Designing a nanobody against an HPt domain-containing protein

The target is an HPt domain-containing protein from Cyclobacteriaceae: MEKNYTNIDFTKIEEMVEDDVDFRNQLLDAIEIAVEELETTYLKGIENKDSNSIKLARHKIKPTLGLFGLHRLSNILSEGKKIMEEGNFNSCLEGHMEDFKKATNAVLKDVREYRE

The starting nanobody, numbered sequentially along the chain like the target, is: EVQLVESGGGLVQPGGSLRLSCAASGVTLSDSGFGWFRQAPGKGREFVATHSIRDGRERTNYADSVKGRFTISRDNAGNSVYLQMNSLRAEDTAVYYCLFVPRRTRGDKRSYLYWGQGTQVTVSS

This is the structural model for those sequences.
């Protein structure tokens, strides 16, 4: 029984890389960068009410969410999509943004702890 | 701009073969990892094969379901990666994607996972 990570599924990474530590670290670096870029561009898109930037940010991260099991973050993005499709940038969106920040930070924390 | 373009998919009978190609532009393949993944209808994207090179050493890894039937390779001169698929089965039907994991370059804020658009492989009688 190893550490229990809930924000990212590291077994997906391990089955890809096995004992190739350099490839594993490259992949972890790439995931961190992708999540950090998502956080910046998604929140900026919401702040600027730029629906195209928001859609692009979701589109870019989508394969990463599914492949590496970022289910909490994926669910929160789906909820945000519903809120925005109802045509509102209101106070419900403000709570969504806080949940989103928590979810991205949780993924990054899990990655850092996994590296040790 | 990094672009990955998959090709080589199609309709094939069980027991047949296909060769998928993934042409990369905007990056150099040396010192990078890459892989092939697939997504069947109604399922999540799953690992198929990976290939990495570090200091001239090649490492390959395959999902158990494809071992002995699929072979991953790369052509650094042509900046391309390949998946040779033999003895195809109905359960291999999926959209196949290539993944490229570049080494981060200094100052490149947008360096992250790159995925191709996918190529459909259908194995049916």
């Amino acid at each position: 029984m190893e550490k229990n990570y809930t924000n990212i599924d590291f077994t997906k990474i391990e089955e890809m890389v096995e004992d190739d530590v350099d490839f594993r670290n490259q992949l972890l670096d790439a995931i961190e960068i992708a999540v950090e870029e998502l956080e910046t561009t998604y929140l900026k898109g919401i702040e600027n009410k730029d629906s195209n930037s928001i859609k692009l940010a979701r589109h870019k991260i989508k394969p990463t969410l599914g492949l590496f099991g970022l289910h909490r973050l994926s669910n929160i993005l789906s909820e945000g999509k519903k809120i925005m499709e109802e045509g509102n940038f209101n106070s419900c969106l403000e709570g969504h943004m806080e949940d989103f920040k928590k979810a991205t930070n949780a993924v990054l924390k899990d990655v850092r702890e996994y590296r040790e | 701009e990094v672009q990955l373009v998959e090709s080589g998919g199609g309709l094939v009978q069980p027991g047949g073969s296909l060769r998928l190609s993934c042409a990369a532009s905007g990056v150099t393949l040396s010192d990078s990892g890459f892989g092939w993944f697939r997504q069947a209808p109604g399922k999540g994207r799953e690992f198929v094969a990976t290939h990495s090179i570090r200091d001239g050493r090649e490492r390959t890894n395959y999902a158990d379901s494809v071992k002995g039937r699929f072979t991953i390779s790369r052509d650094n001169a042509g900046n391309s990666v390949y998946l040779q698929m033999n003895s195809l089965r109905a359960e291999d039907t999926a959209v196949y994607y290539c993944l490229f994991v570049p080494r981060r370059t200094r100052g490149d804020k947008r360096s992250y996972l790159y995925w191709g658009q996918g190529t459909q492989v259908t194995v049916s009688s």

Every structure and every change in binding described here is a computed prediction rather than a measurement.

In the binder's CDR1, F34 only grazes the target's F23. What does the replacement F34S do? Predicted binding is about the same, so the starting design remains the parent, the best design so far and the basis of the next candidate. Serine grazes F23 too, which suggests that the ring adds little to the interface.

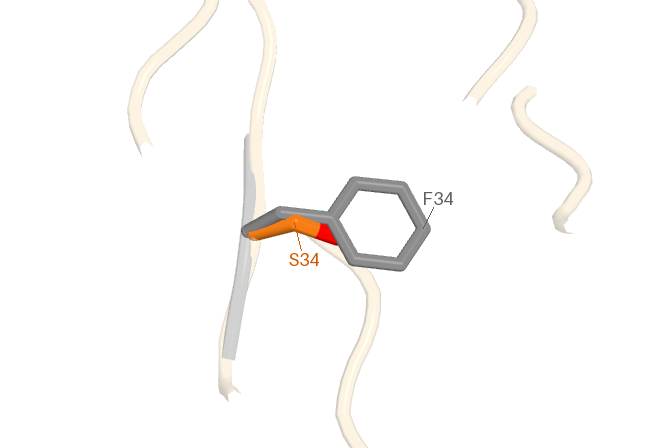
F34S is shown with the old side chain gray and the new one orange; target residues, blue in other close-ups, are too distant to be drawn. Only one of the repeated predictions is pictured each time, with dashes for its possible hydrogen bonds; the discussion ignores those that don't recur across predictions.

The binder's R54, in CDR2, rests against target D22, and its Y112, in CDR3, lies over target I33, A34 and E37. How does R54V with Y112E fare? The candidate scores level with the parent and is set aside. V54 still meets D22. E112 forms a salt bridge with target K60 but sits near the negative E37, so attraction and repulsion may cancel.

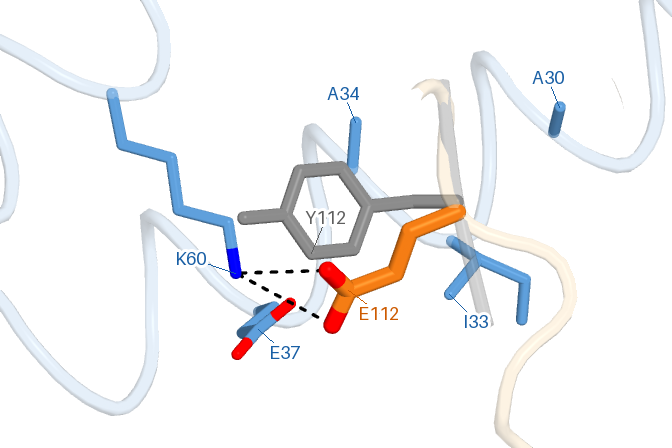
Y112E is shown with target I33, A34, E37 and K60.

What if that tyrosine turns positive through Y112K, while R59N replaces a CDR2 arginine lying against target D20? Predicted binding hardly moves, and the parent stays. K112 keeps the contact with target I33 and pairs with E37, while N59 only brushes D20. A new salt bridge evidently need not bring a net gain.

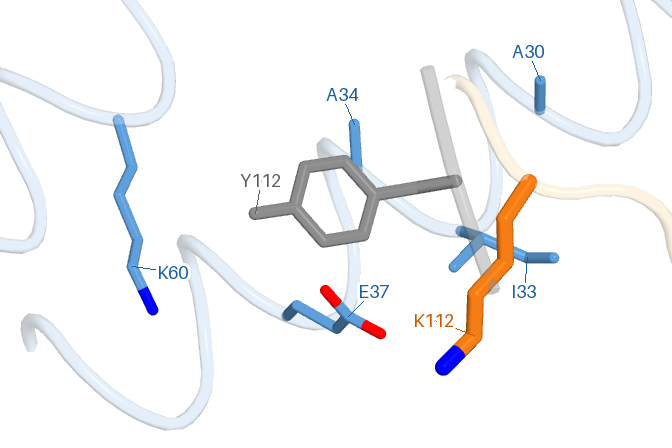
Y112K is shown with target I33, A34, E37 and K60.

The binder's L29, in CDR1, has no lasting target contact, and S111, in CDR3, skims target I33. Do L29A and S111Y change anything? This candidate roughly ties with the parent and is not kept. Neither new side chain engages the target any further. Contacts appear elsewhere, including a salt bridge from binder R59 to target D20, without evident benefit.

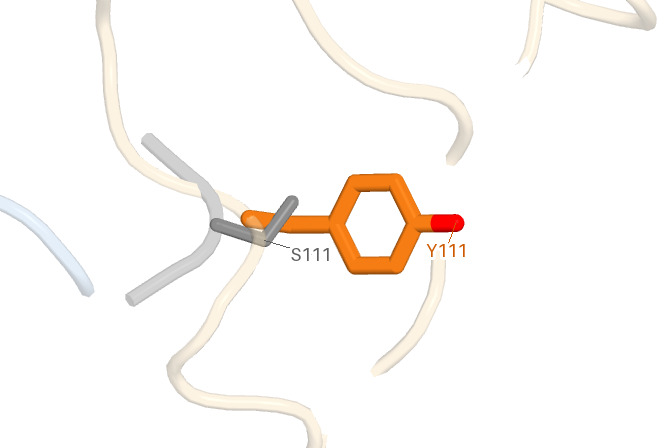
S111Y is shown with no target residue near enough to draw.

In CDR3, R103 lightly touches target D22 and Q26. What follows from R103Q plus Y112F, which removes the hydroxyl from the ring over target I33, A34 and E37? Predicted binding is essentially unchanged, and the parent stands. Q103 grazes Q26, and F112 only skims target I33, E37 and K60, hinting that the tyrosine's snug fit is dispensable.

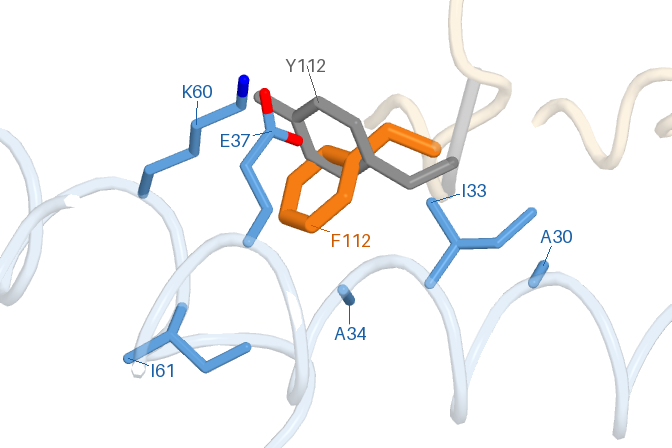
Y112F is shown with target I33, E37 and K60.

The binder's L113, also in CDR3, sits against target A30 and T64. How does L113I do when paired with the same Y112F? The pair scores below the parent and is dropped. F112 lies against target A30 and I33, while I113 keeps A30 but loses T64. Since Y112F is tolerated in the previous candidate, suspicion falls on isoleucine's branching near the backbone, though L113I is not tested alone.

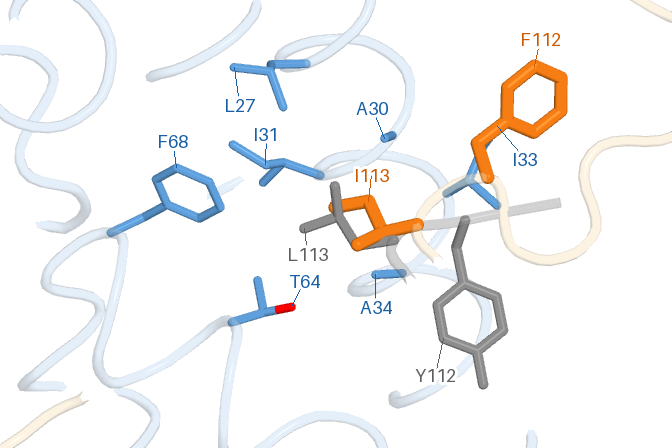
L113I and Y112F are shown with target A30, I33 and T64.

Binder R54 leans on target D22, whereas R104, in CDR3, has no regular partner on the target. What is the effect of R54E with R104Q? There is no appreciable predicted change, and neither is retained. E54 brings a negative charge close to target D20, a probable cost that Q104 may offset by settling against target I33.

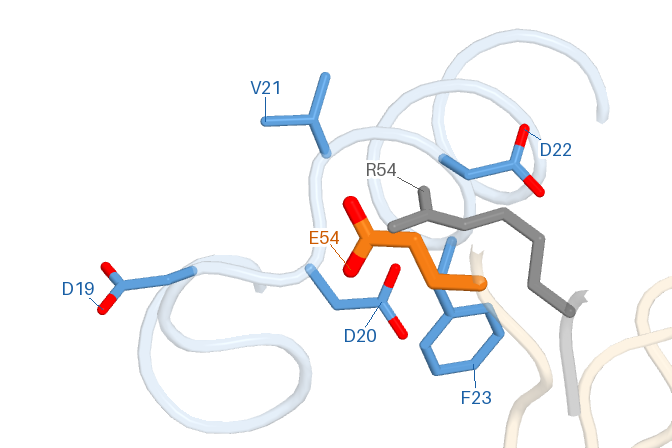
R54E is shown with target D19, D20 and D22.

In CDR1, G33 just reaches target F23 and Q26. What comes of G33A together with R54L, at the position facing target D22? The candidate scores about even with the parent, which stays. Both new side chains meet F23, and L54 still touches D22. However, binder R59 leaves target D20 and binder D55 nears the like-charged D22, possibly cancelling the added nonpolar contact.

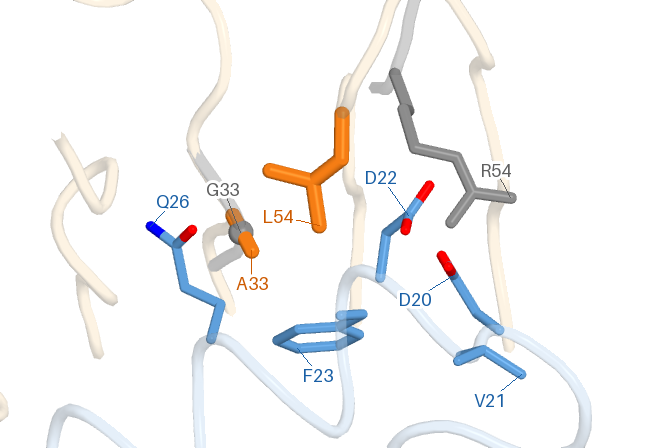
R54L and G33A are shown with target D20, D22, F23 and Q26.

Suppose R54S shortens the binder residue against target D22, and R103K alters the one grazing target D22 and Q26. Which way does the prediction go? Predicted binding is stronger, and this candidate becomes the parent. S54 hydrogen-bonds to target D20 and D22, and K103 rests on Q26. A small hydroxyl plausibly suits these carboxylates better than arginine, valine, glutamate or leucine, although either replacement could supply the gain.

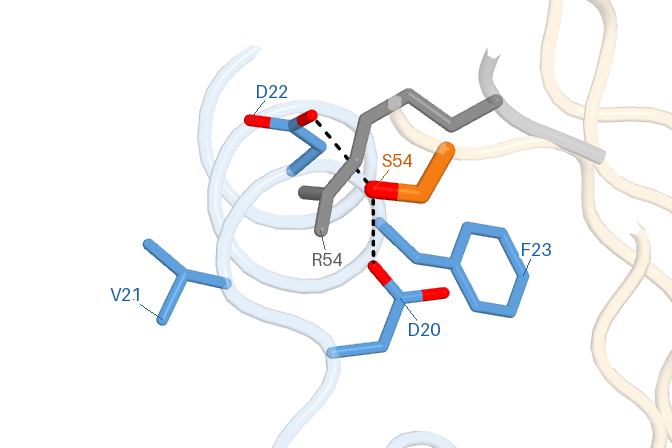
R54S is shown with target D20, D22 and F23.

The binder's V101, in CDR3, nestles among target F23, Q26 and L27. What does V101Y do? It is predicted to diminish binding sharply and is discarded. Tyrosine keeps F23 and Q26 but loses L27, and binder T50 no longer nestles against target M16. The ring is probably too large for this site and disturbs the surrounding fit.

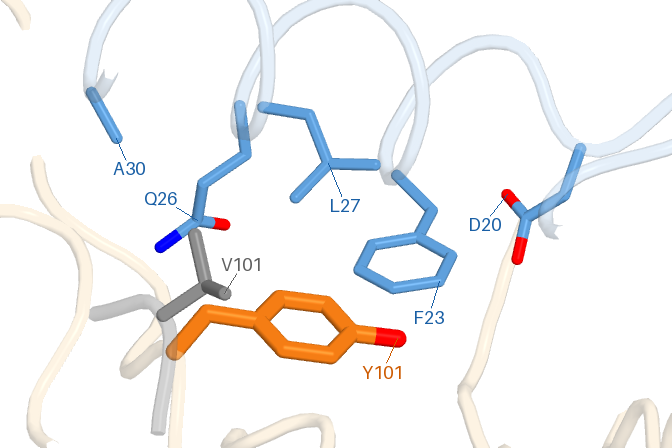
V101Y is shown with target F23, Q26 and L27.

In CDR2, S52 hydrogen-bonds to target D20 and touches F23, while binder L113 now meets target A30, I31 and T64. How do S52L and L113I fare? They score far below the parent, which is kept. L52 retains F23 but cannot bond to D20, and I113 trades T64 for target F68. Binder S54 also loses its bond to target D22, and binder V101 its contact with Q26. Disrupted hydrogen bonding likely adds to any cost of the isoleucine.

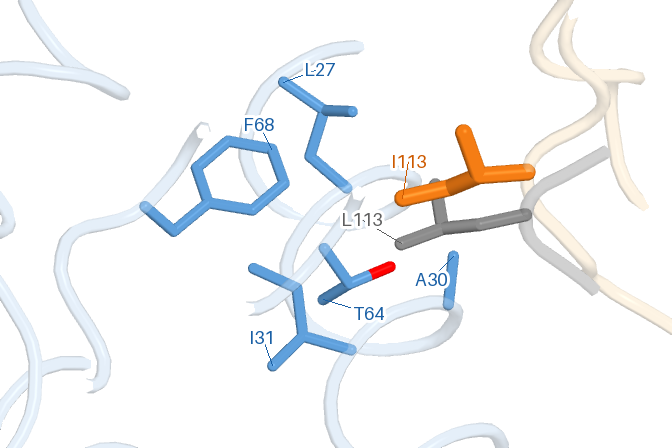
L113I is shown with target A30, I31, T64 and F68.

Binder K103 rests on target Q26, and binder S111 brushes target Q26, D29, A30 and I33. What happens with the reversal K103R plus S111Y? The candidate scores above the parent and takes its place. R103 forms a salt bridge with target D22 and a hydrogen bond with Q26, while binder S54 loses its bond to D22. Y111 merely skims I33. The contacts point to arginine, but both residues were present in an earlier tie, so the benefit may depend on context, perhaps on S54.

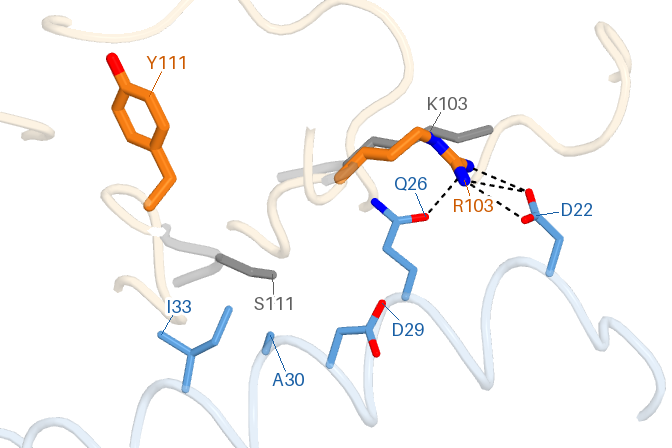
K103R and S111Y are shown with target D22, Q26 and I33.

The CDR1 residues D31 and S32 make only glancing contact with target Q26. What do D31N and S32L bring? Predicted binding is weaker, so the parent holds. Both new residues touch Q26 just as lightly, and the contacts do not explain the loss.

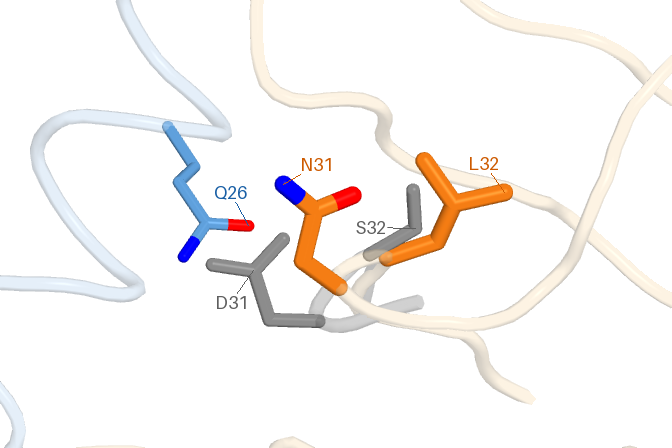
D31N and S32L are shown with target Q26.

In CDR3, P102 grazes target Q26, and L113 now lies against target A30 and I31. How does P102L with L113M compare? The pair is predicted to boost binding and is carried forward. L102 has no stable target contact, but M113 reaches target L27, A30, I31, T64 and F68. Elsewhere, binder S54 switches from target D20 to D22, and binder R103 loses its salt bridge. Flexible methionine probably fills this largely nonpolar patch better, though removing proline may also help the loop adjust.

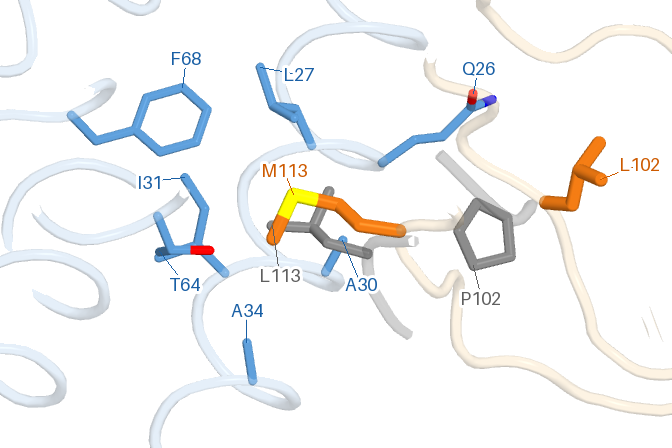
L113M and P102L are shown with target L27, A30, I31, T64 and F68.

In CDR2, T50 hydrogen-bonds to the backbone of target M16 and touches F23, while binder G33 skims target F23 and Q26. What results from G33D with T50S? This candidate scores below the parent and is left behind. S50 keeps the backbone bond and D33 meets F23, but neither S50 nor binder V101 now rests on that ring. Exchanging nonpolar neighbors of F23 for a carboxylate may be the cost.

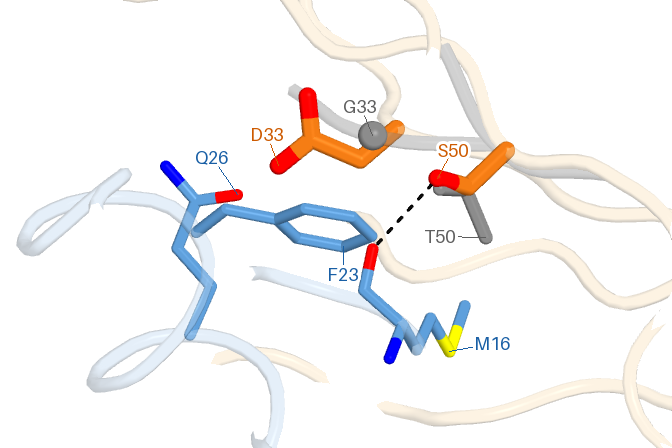
T50S and G33D are shown with target M16, F23 and Q26.

In the current parent, Y112 leans on target I33. What does Y112V do alone? Predicted binding is stronger, making this the new parent. Valine keeps I33, while binder R104 gains a salt bridge with target E37 and binder R110 meets target D29. The smaller side chain may preserve the useful nonpolar contact while making room for these arginines.

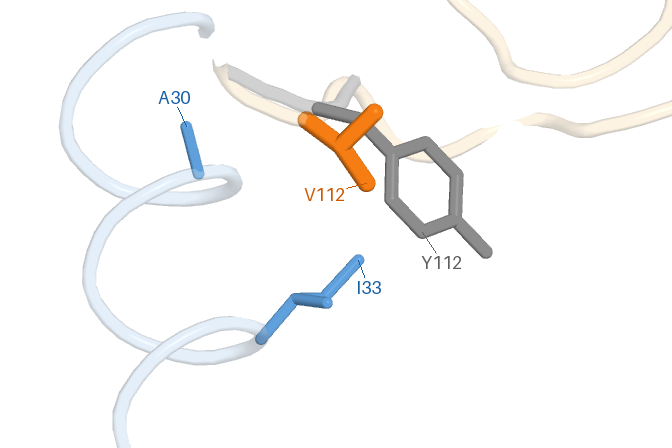
Y112V is shown with target A30 and I33.

With binder R104 now paired to target E37, how does R104L fare? It is predicted to diminish binding, and arginine stays. Leucine only brushes target I33, the salt bridge is gone, and binder R110 slips off target D29. The charge pair seems to matter here, which would explain why R104Q is tolerated earlier, when R104 has no partner.

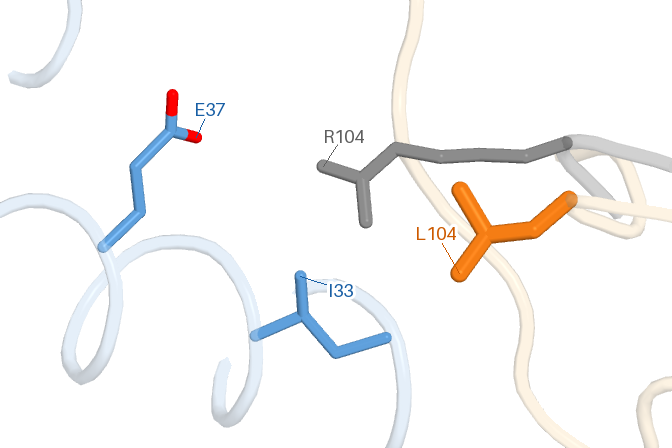
R104L is shown with target I33 and E37.

Binder S54 hydrogen-bonds to target D22, while R110, in CDR3, lies along target D29 and I33 and forms salt bridges with E32 and E36. What do S54R and R110Q do together? Predicted binding is weaker, and both are rejected. R54 rests against target D20 without the bond to D22, Q110 keeps only I33, and binder R59 loses its bond to the backbone of target D19. Lost polar contacts are the likely cause, though the two sites cannot be separated.

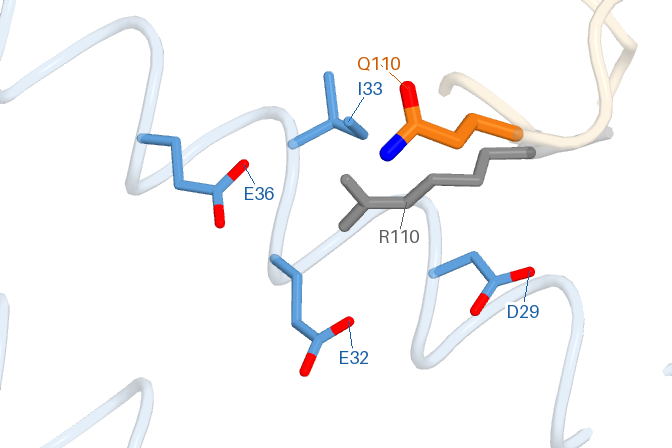
R110Q is shown with target D29, E32, I33 and E36.

The best design overall carries R54S, P102L, S111Y, Y112V and L113M. It scores far above the starting nanobody, and its interface is modelled with confidence. Its sequence is: EVQLVESGGGLVQPGGSLRLSCAASGVTLSDSGFGWFRQAPGKGREFVATHSISDGRERTNYADSVKGRFTISRDNAGNSVYLQMNSLRAEDTAVYYCLFVLRRTRGDKRYVMYWGQGTQVTVSS

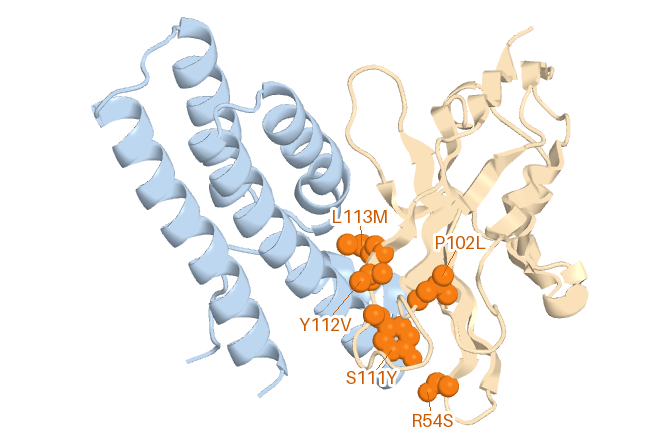
The final complex is shown with the target pale blue, the binder pale orange and the side chains that differ from the start as orange spheres.

The predictions favor a binder that covers the target's nonpolar helical surface and offers polar partners to the acidic residues beside it. Binder framework residues F37, R45, F47 and W115 cover target E15, M16, P63 and L67, and binder T50 and N61 bond to the M16 backbone. These contacts appear in both the starting and final designs, although only T50 among them is varied. In CDR3, fit appears to count for more than bulk: a compact valine at 101 against target F23, another at 112 against I33, and a flexible methionine at 113 reaching A30, I31, T64 and F68. In the final model, binder Y111 also rests on target Q26 and makes a backbone hydrogen bond with A30.

For the acidic patches, the predictions favor small hydroxyl side chains at binder positions 52 and 54, facing target D20 and D22, and arginines at 104 and 110, facing E37 and the E32 and E36 pair respectively. Binder R59 adds a salt bridge with target D19. The single replacements argue against a large ring at binder position 101 and against removing the charge at 104 once it is paired. Less certainly, because they come in pairs, the other results argue against leucine at 52, isoleucine at 113, glutamine at 110, G33D with T50S, and D31N with S32L.